A minibinder against a cyanobacterial membrane-binding protein

The site on this membrane-binding protein from Cyanobacteriota posed a problem of mixed chemistry: a two-helix, 74-residue binder had to cover strands rich in aromatic and aliphatic side chains while accommodating the polar, charged loops around them. All structures and binding outcomes here were computed predictions rather than measurements.

Target sequence: MQRMIGQPQFGLAHGLAIALISATVTALTGFSLPAQANPNSLCRGNFSGGTLTGEGTCTLPSGTQYQGQLVEGIFHGQGTLRFRNGFQCQGTFRNGRLQGDGVCSFGRQYRYEGQFQNGQRLGQGAIVLSTGTRCEGTIQDQQLNGTGACVYQNGDRYQGAFRNGRPDGRGALNFANGTQCSGAFREGQLNGFGTCIFPSGNRYEGNFRNGVKQGWGVFTYTNGTKLEGNWQAGELKK

Starting binder, the first parent sequence: SLEQLKDDLSSFHDFDIGVASGPLDYDKARRDSGMDDDPAQTARSIEQTEENIELLKEVKREVEEALQKDIDAQ

Predicted complex (target, then binder):
Amino acid sequence: MQRMIGQPQFGLAHGLAIALISATVTALTGFSLPAQANPNSLCRGNFSGGTLTGEGTCTLPSGTQYQGQLVEGIFHGQGTLRFRNGFQCQGTFRNGRLQGDGVCSFGRQYRYEGQFQNGQRLGQGAIVLSTGTRCEGTIQDQQLNGTGACVYQNGDRYQGAFRNGRPDGRGALNFANGTQCSGAFREGQLNGFGTCIFPSGNRYEGNFRNGVKQGWGVFTYTNGTKLEGNWQAGELKK
Amino acid sequence: SLEQLKDDLSSFHDFDIGVASGPLDYDKARRDSGMDDDPAQTARSIEQTEENIELLKEVKREVEEALQKDIDAQ
């Protein structure tokens, strides 16, 4: 029962159906937007009825390749979209847009995985950079917004609030050297009131500006001695 | 449509560029604080992160160009 050349059977054997899409998609309807696998695409696969409906691989004029399901030339169902530069996205397509869980990547230099809705990143997501930096958390407005965490290239770790992809709001930053800080962050840096415990066991509690002790604060040594007063550029002024 | 897909992917790359900029800002703040006990490592991290951001920008332009070519071929 394994015959498939020229007469494909769904799911029974290695069938080959070749569908070549001409530029003759009808001009009679007045509908102006063509399919994503357009008339100049080269497609191979299991397609029905002289339409691009089914499963296969299409190479677009740019060399961009789609592998997966199509409905009348529109990316639909499970699929992978690959660009010549190596960028790719894999996931569920609906009406030509990513929907649900998906993964986009560029070789080993970049990877995103998370949720999509109508082509936009939404819900939970994670990104990994070639530098080793990994960030994850809530995606809103195509950005990391709300609660999340990053592990940076140098081994520092942040957990807390994010705005527009940066630490912003309440959070904790654990430095690779063992320093542990918590407090108010703005645009990636301690800014406002915070507390740091250094590897020595010494402690600062007070104000920061752009990651530096600034304004009123108390530095406490492990022996209980305290330096309290106004700090400027990390130095106690008095 | 390919136009909508192009817009979607442009927004993806803008997000990814933004997320990568956070680590850059963090490293620069560490460099400028009194709390950087390995300035050479921090300088290398800044350079590598800047290179990664430029790569993401280049990937964005190339994806946009490819999809524009496909749109123009319709």

1. In a phrase, the prediction for V59Q with V63Y was far worse. Both valines sat on helix 2, against the target's F83, F87 and F106. The mutant could not be placed reliably, but a polar amide and a bulky ring plausibly suited this greasy patch poorly.

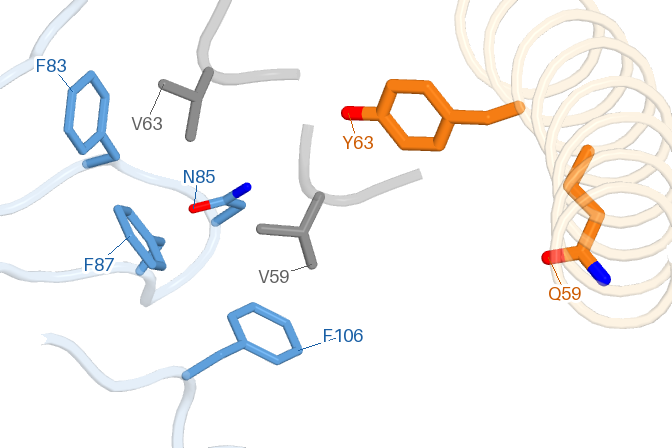
V59Q and V63Y overlaid on the parent pose near target F83, F87 and F106, with old side chains gray, new ones orange and target residues blue. Throughout, dashed lines are the polar contacts of just the one model drawn; the text counts only contacts that most of the models share.

2. Relative to the parent sequence, G22A, D37S and V63T weakened the predicted interaction. The new alanine only grazed the target, the loop serine lost aspartate's hydrogen bond to target N177, and threonine kept target F83 but not F87. The missing bond or a hydroxyl among aromatic rings may have been responsible.

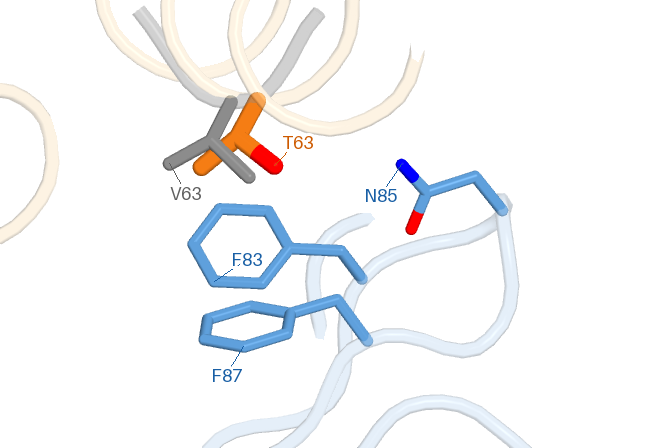
V63T beside target F83, N85 and F87.

3. Given F12P, L55D and D70T, binding was expected to be greatly diminished. In the parent, binder F12 had rested on target C104, F116 and R121, L55 on target F106 and Q109, and D70 had hydrogen-bonded to target S62. No dependable pose emerged, though proline within helix 1 and a charge beside a phenylalanine were both reasonable suspects.

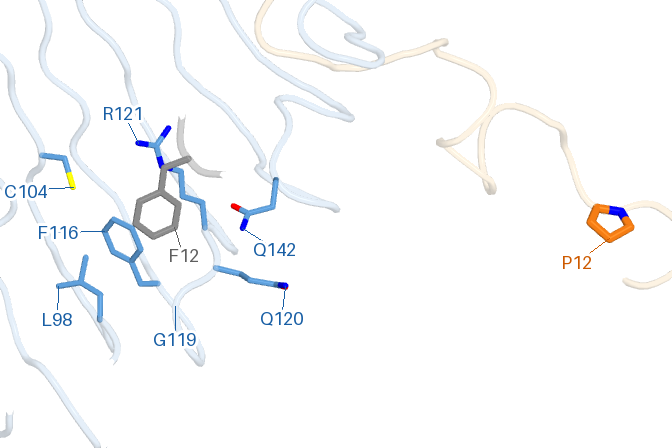
F12P overlaid on the parent pose near target C104, F116 and R121.

4. After A29Q and D70M, the binder was predicted to hold far more loosely. Its A29 had touched target Q189, while D70 had bonded to both the backbone and side chain of target S62. Methionine probably could not replace those hydrogen bonds, although the mutant's placement was too uncertain to tell.

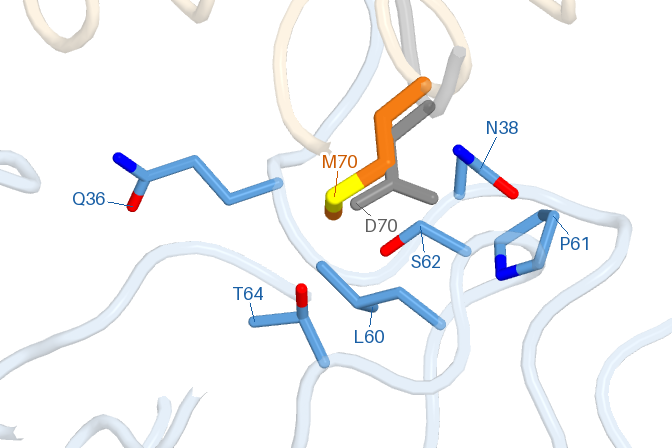
D70M overlaid on the parent pose near target L60, P61 and S62.

5. The computed verdict on F12M, F15M and D70E was much worse. The phenylalanines had lain around target R121, with binder F15 also reaching target I139 and L144, and neither methionine kept a stable contact. The binder sat differently, its glutamate bonding to target S62 and T64. Flexible chains may have anchored helix 1 less well than rings, or the longer acid may have shifted the pose.

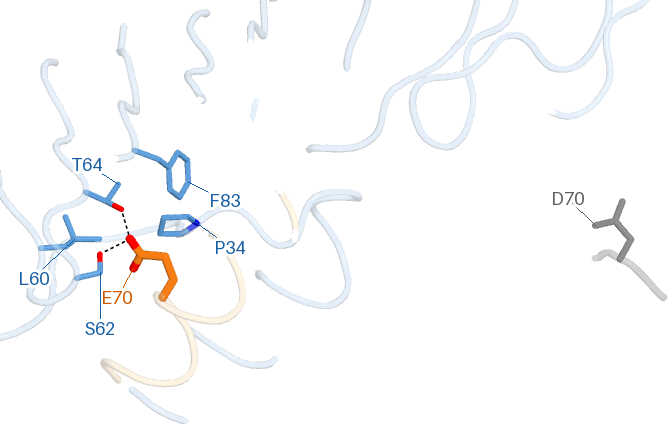
D70E near target S62, T64 and F83, with the parent binder overlaid on the mutant pose.

6. Compared with the parent sequence, F15Y and D16L made the modelled interaction far stronger. On helix 1, tyrosine kept target R121 and I139 and added Y112, N164 and G165. Leucine gave up aspartate's salt bridge to target R121 and hydrogen bond to Y110, yet still lay against Y110 and I127. Burying a hydrocarbon there was presumably cheaper than stripping water from a carboxylate. This mutant became the parent sequence.

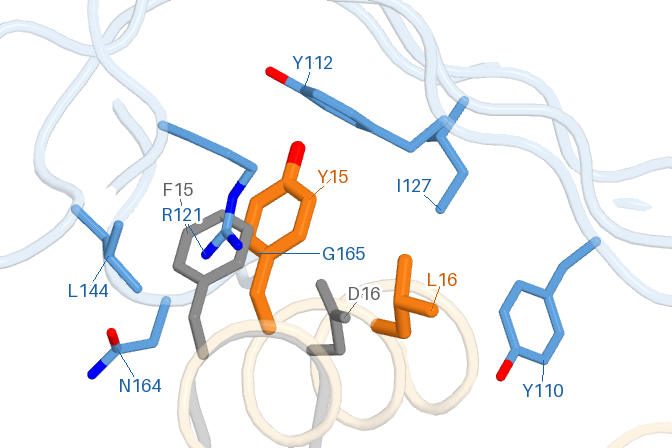
F15Y and D16L among target Y110, Y112, R121 and I127.

7. With Y15F and D25A, expected binding was essentially unaltered, and the parent was kept. Phenylalanine still met target Y112, R121 and I139, while alanine gave up a salt bridge to target R166. Unless these changes offset each other, both the hydroxyl and the bridge were dispensable, pointing to D16L as the source of the preceding gain.

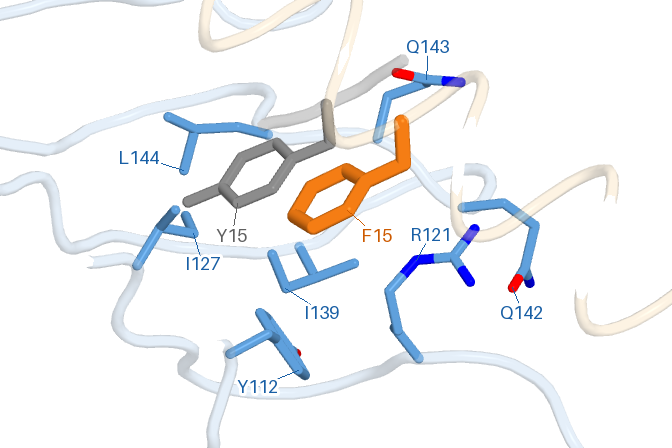
Y15F among target Y112, R121, I127 and I139.

8. After L67F and K69L, the binder's predicted grip was much looser. Near the end of helix 2, L67 had leaned on target F83 and K69 on target S62. Without a trustworthy pose, crowding by the ring and loss of a favorable surface charge remained only guesses.

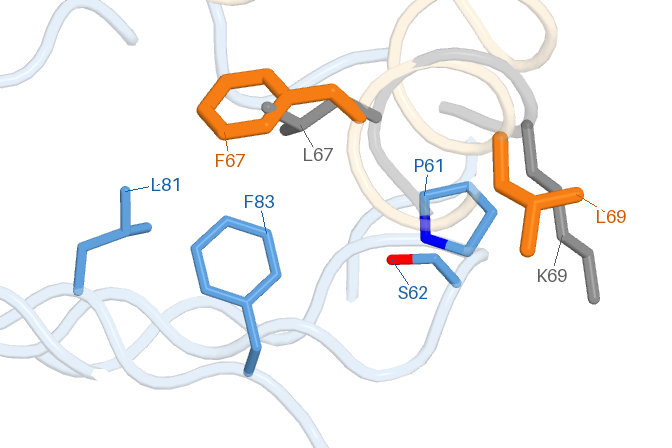
L67F and K69L overlaid on the parent pose near target S62 and F83.

9. In a word, the prediction for Y15H with V63L was neutral. Histidine traded tyrosine's packing against target Y112, R121 and I139 for hydrogen bonds to the backbone of target L144 and G165, apparently a fair exchange. Leucine covered target F83 and F87 as valine had. Neither change was carried forward.

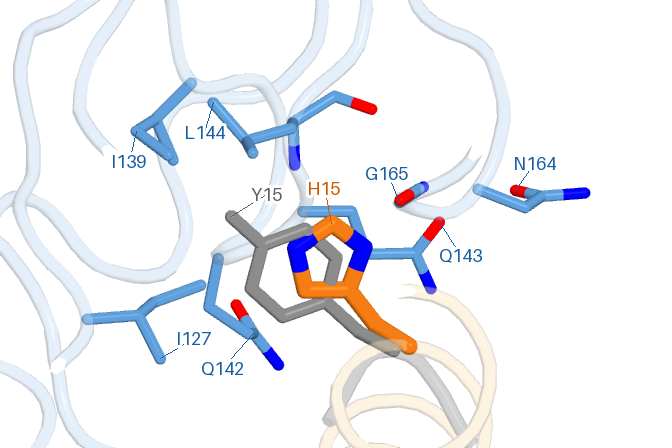
Y15H beside target Q143, L144, N164 and G165.

10. Relative to the parent sequence, D8T, G18S and A66T made the computed interaction far weaker. Binder T8 bonded to the backbone of target G119 but lacked aspartate's salt bridge to R97 and hydrogen bond to Q120. Binder S18 merely brushed the target, and T66 stayed on target F83. The lost charge pair was a plausible cause, though it was not tested alone.

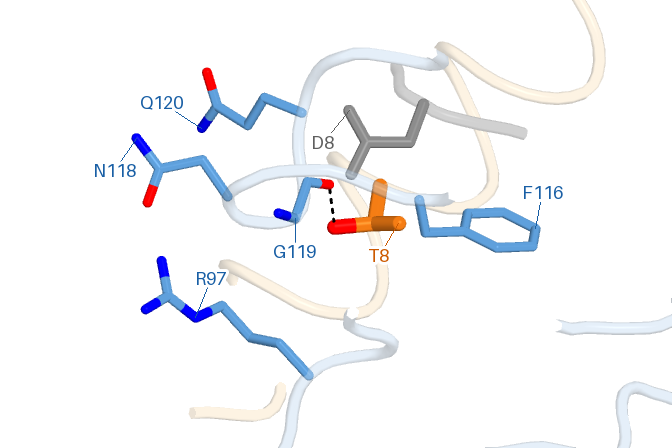
D8T beside target R97, G119 and Q120.

11. Given Y15F, P23I and N52M, binding was expected to improve. Isoleucine kept proline's contact with target Y152 and added T133 and C135. Methionine reached beyond target T131 to Y110 and L129, while phenylalanine stayed in the site tyrosine had filled. Broader nonpolar packing, and perhaps a more regular helix 1 without proline, could explain the gain. This mutant became the parent sequence.

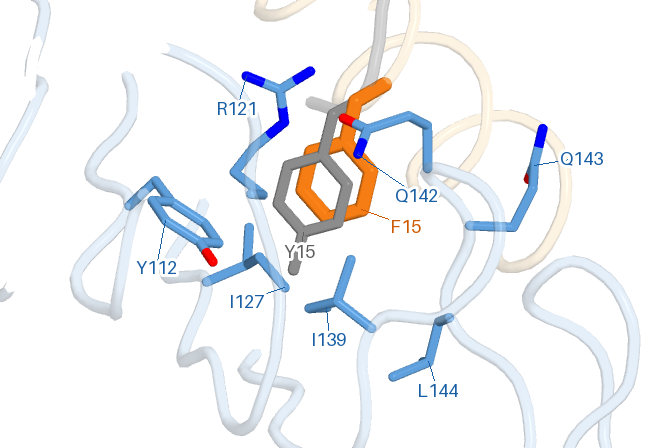
Y15F near target Y112, R121 and I139, with the earlier binder overlaid on the mutant pose.

12. After L2F and V63L, the binder was predicted to bind as before, so the parent stayed. At the start of helix 1, phenylalanine touched target L60 instead of Q36, and the new leucine again preserved valine's contacts with target F83 and F87. Both positions seemed to have room to spare.

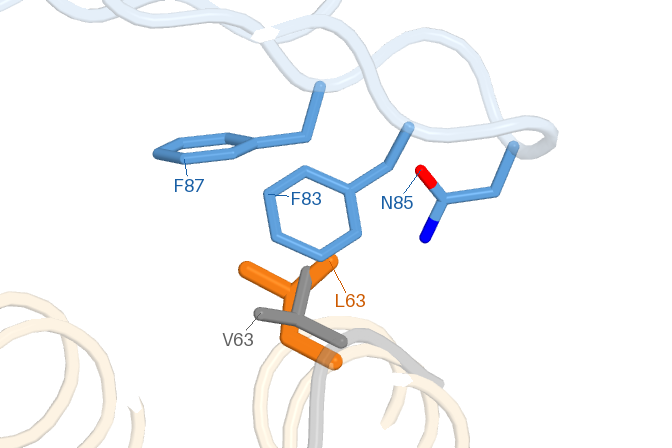
V63L beside target F83, N85 and F87.

13. The modelled effect of Y26E, A29L and V63A came down to one word, neutral. Glutamate lost tyrosine's contact with target L173 and approached the like-charged D156, but a hydrogen bond to target N154 perhaps compensated. Leucine remained on target Q189, and alanine held target F83 while losing F87. The contacts did not fully explain this tolerance, and the parent was retained.

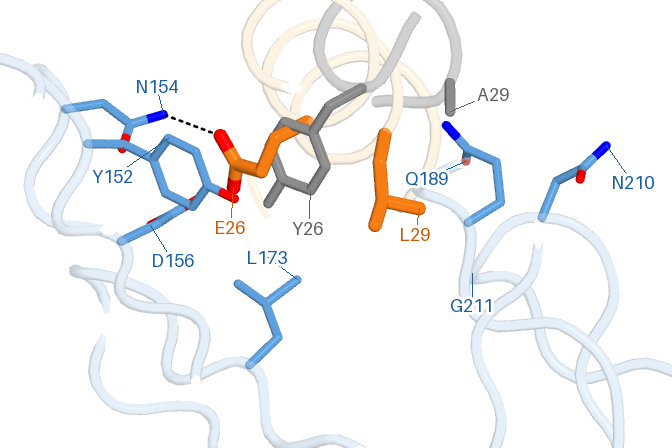
Y26E and A29L near target Y152, N154, D156 and Q189.

14. Against the parent sequence, Q41K, V63I and L67V left the predicted interaction neither stronger nor weaker. Lysine added a hydrogen bond to the backbone of target N154, isoleucine kept target F83 and F87, and valine kept F83. These helix 2 changes apparently preserved the local chemistry, and none was adopted.

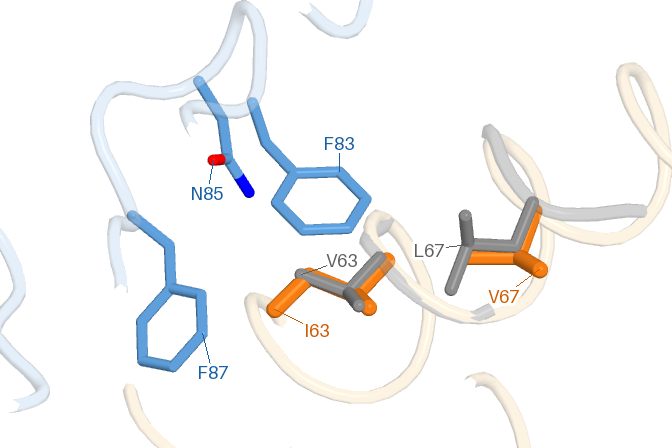
V63I and L67V beside target F83 and F87.

15. With D8R, F12E and F15E, expected binding fell sharply. Arginine removed the salt bridge to target R97, and binder E12 touched only target F116, abandoning F87, C104, Y112 and R121. Binder E15 did pair with target R121 and bond to Y112, but that seemingly could not repay the charge reversal and the loss of both rings.

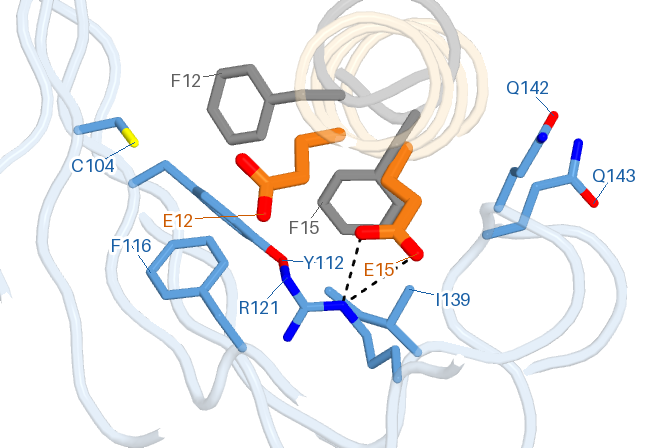
F12E and F15E among target Y112, F116, R121 and I139.

The best design was mutant 11, which differed from the start by D16L, P23I and N52M and was predicted to bind far better.

Final sequence: SLEQLKDDLSSFHDFLIGVASGILDYDKARRDSGMDDDPAQTARSIEQTEEMIELLKEVKREVEEALQKDIDAQ

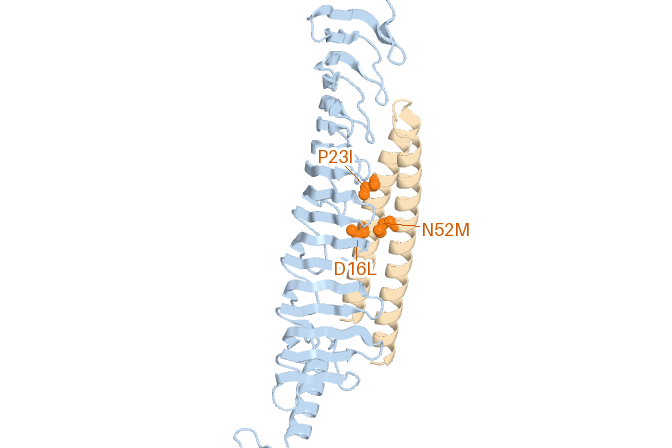
The final complex, with the target pale blue, the binder pale orange and side chains that differ from the start as orange spheres.

Overall, the predictions favored a nonpolar binder face held by polar anchors. On helix 1, that meant phenylalanine at 12, a ring at 15, leucine rather than aspartate at 16 against target Y110 and I127, and isoleucine at 23. On helix 2, it meant methionine at 52 and aliphatic side chains at 55, 59, 63 and 67 over the target's phenylalanines, with some freedom of size at 63. Binder D8 and D70, facing target R97 and S62, appeared worth keeping. Since changes always came in groups, the cautions remained inferences: avoid proline within helix 1, charged or polar groups on the nonpolar patches, and large rings at binder positions 63 and 67.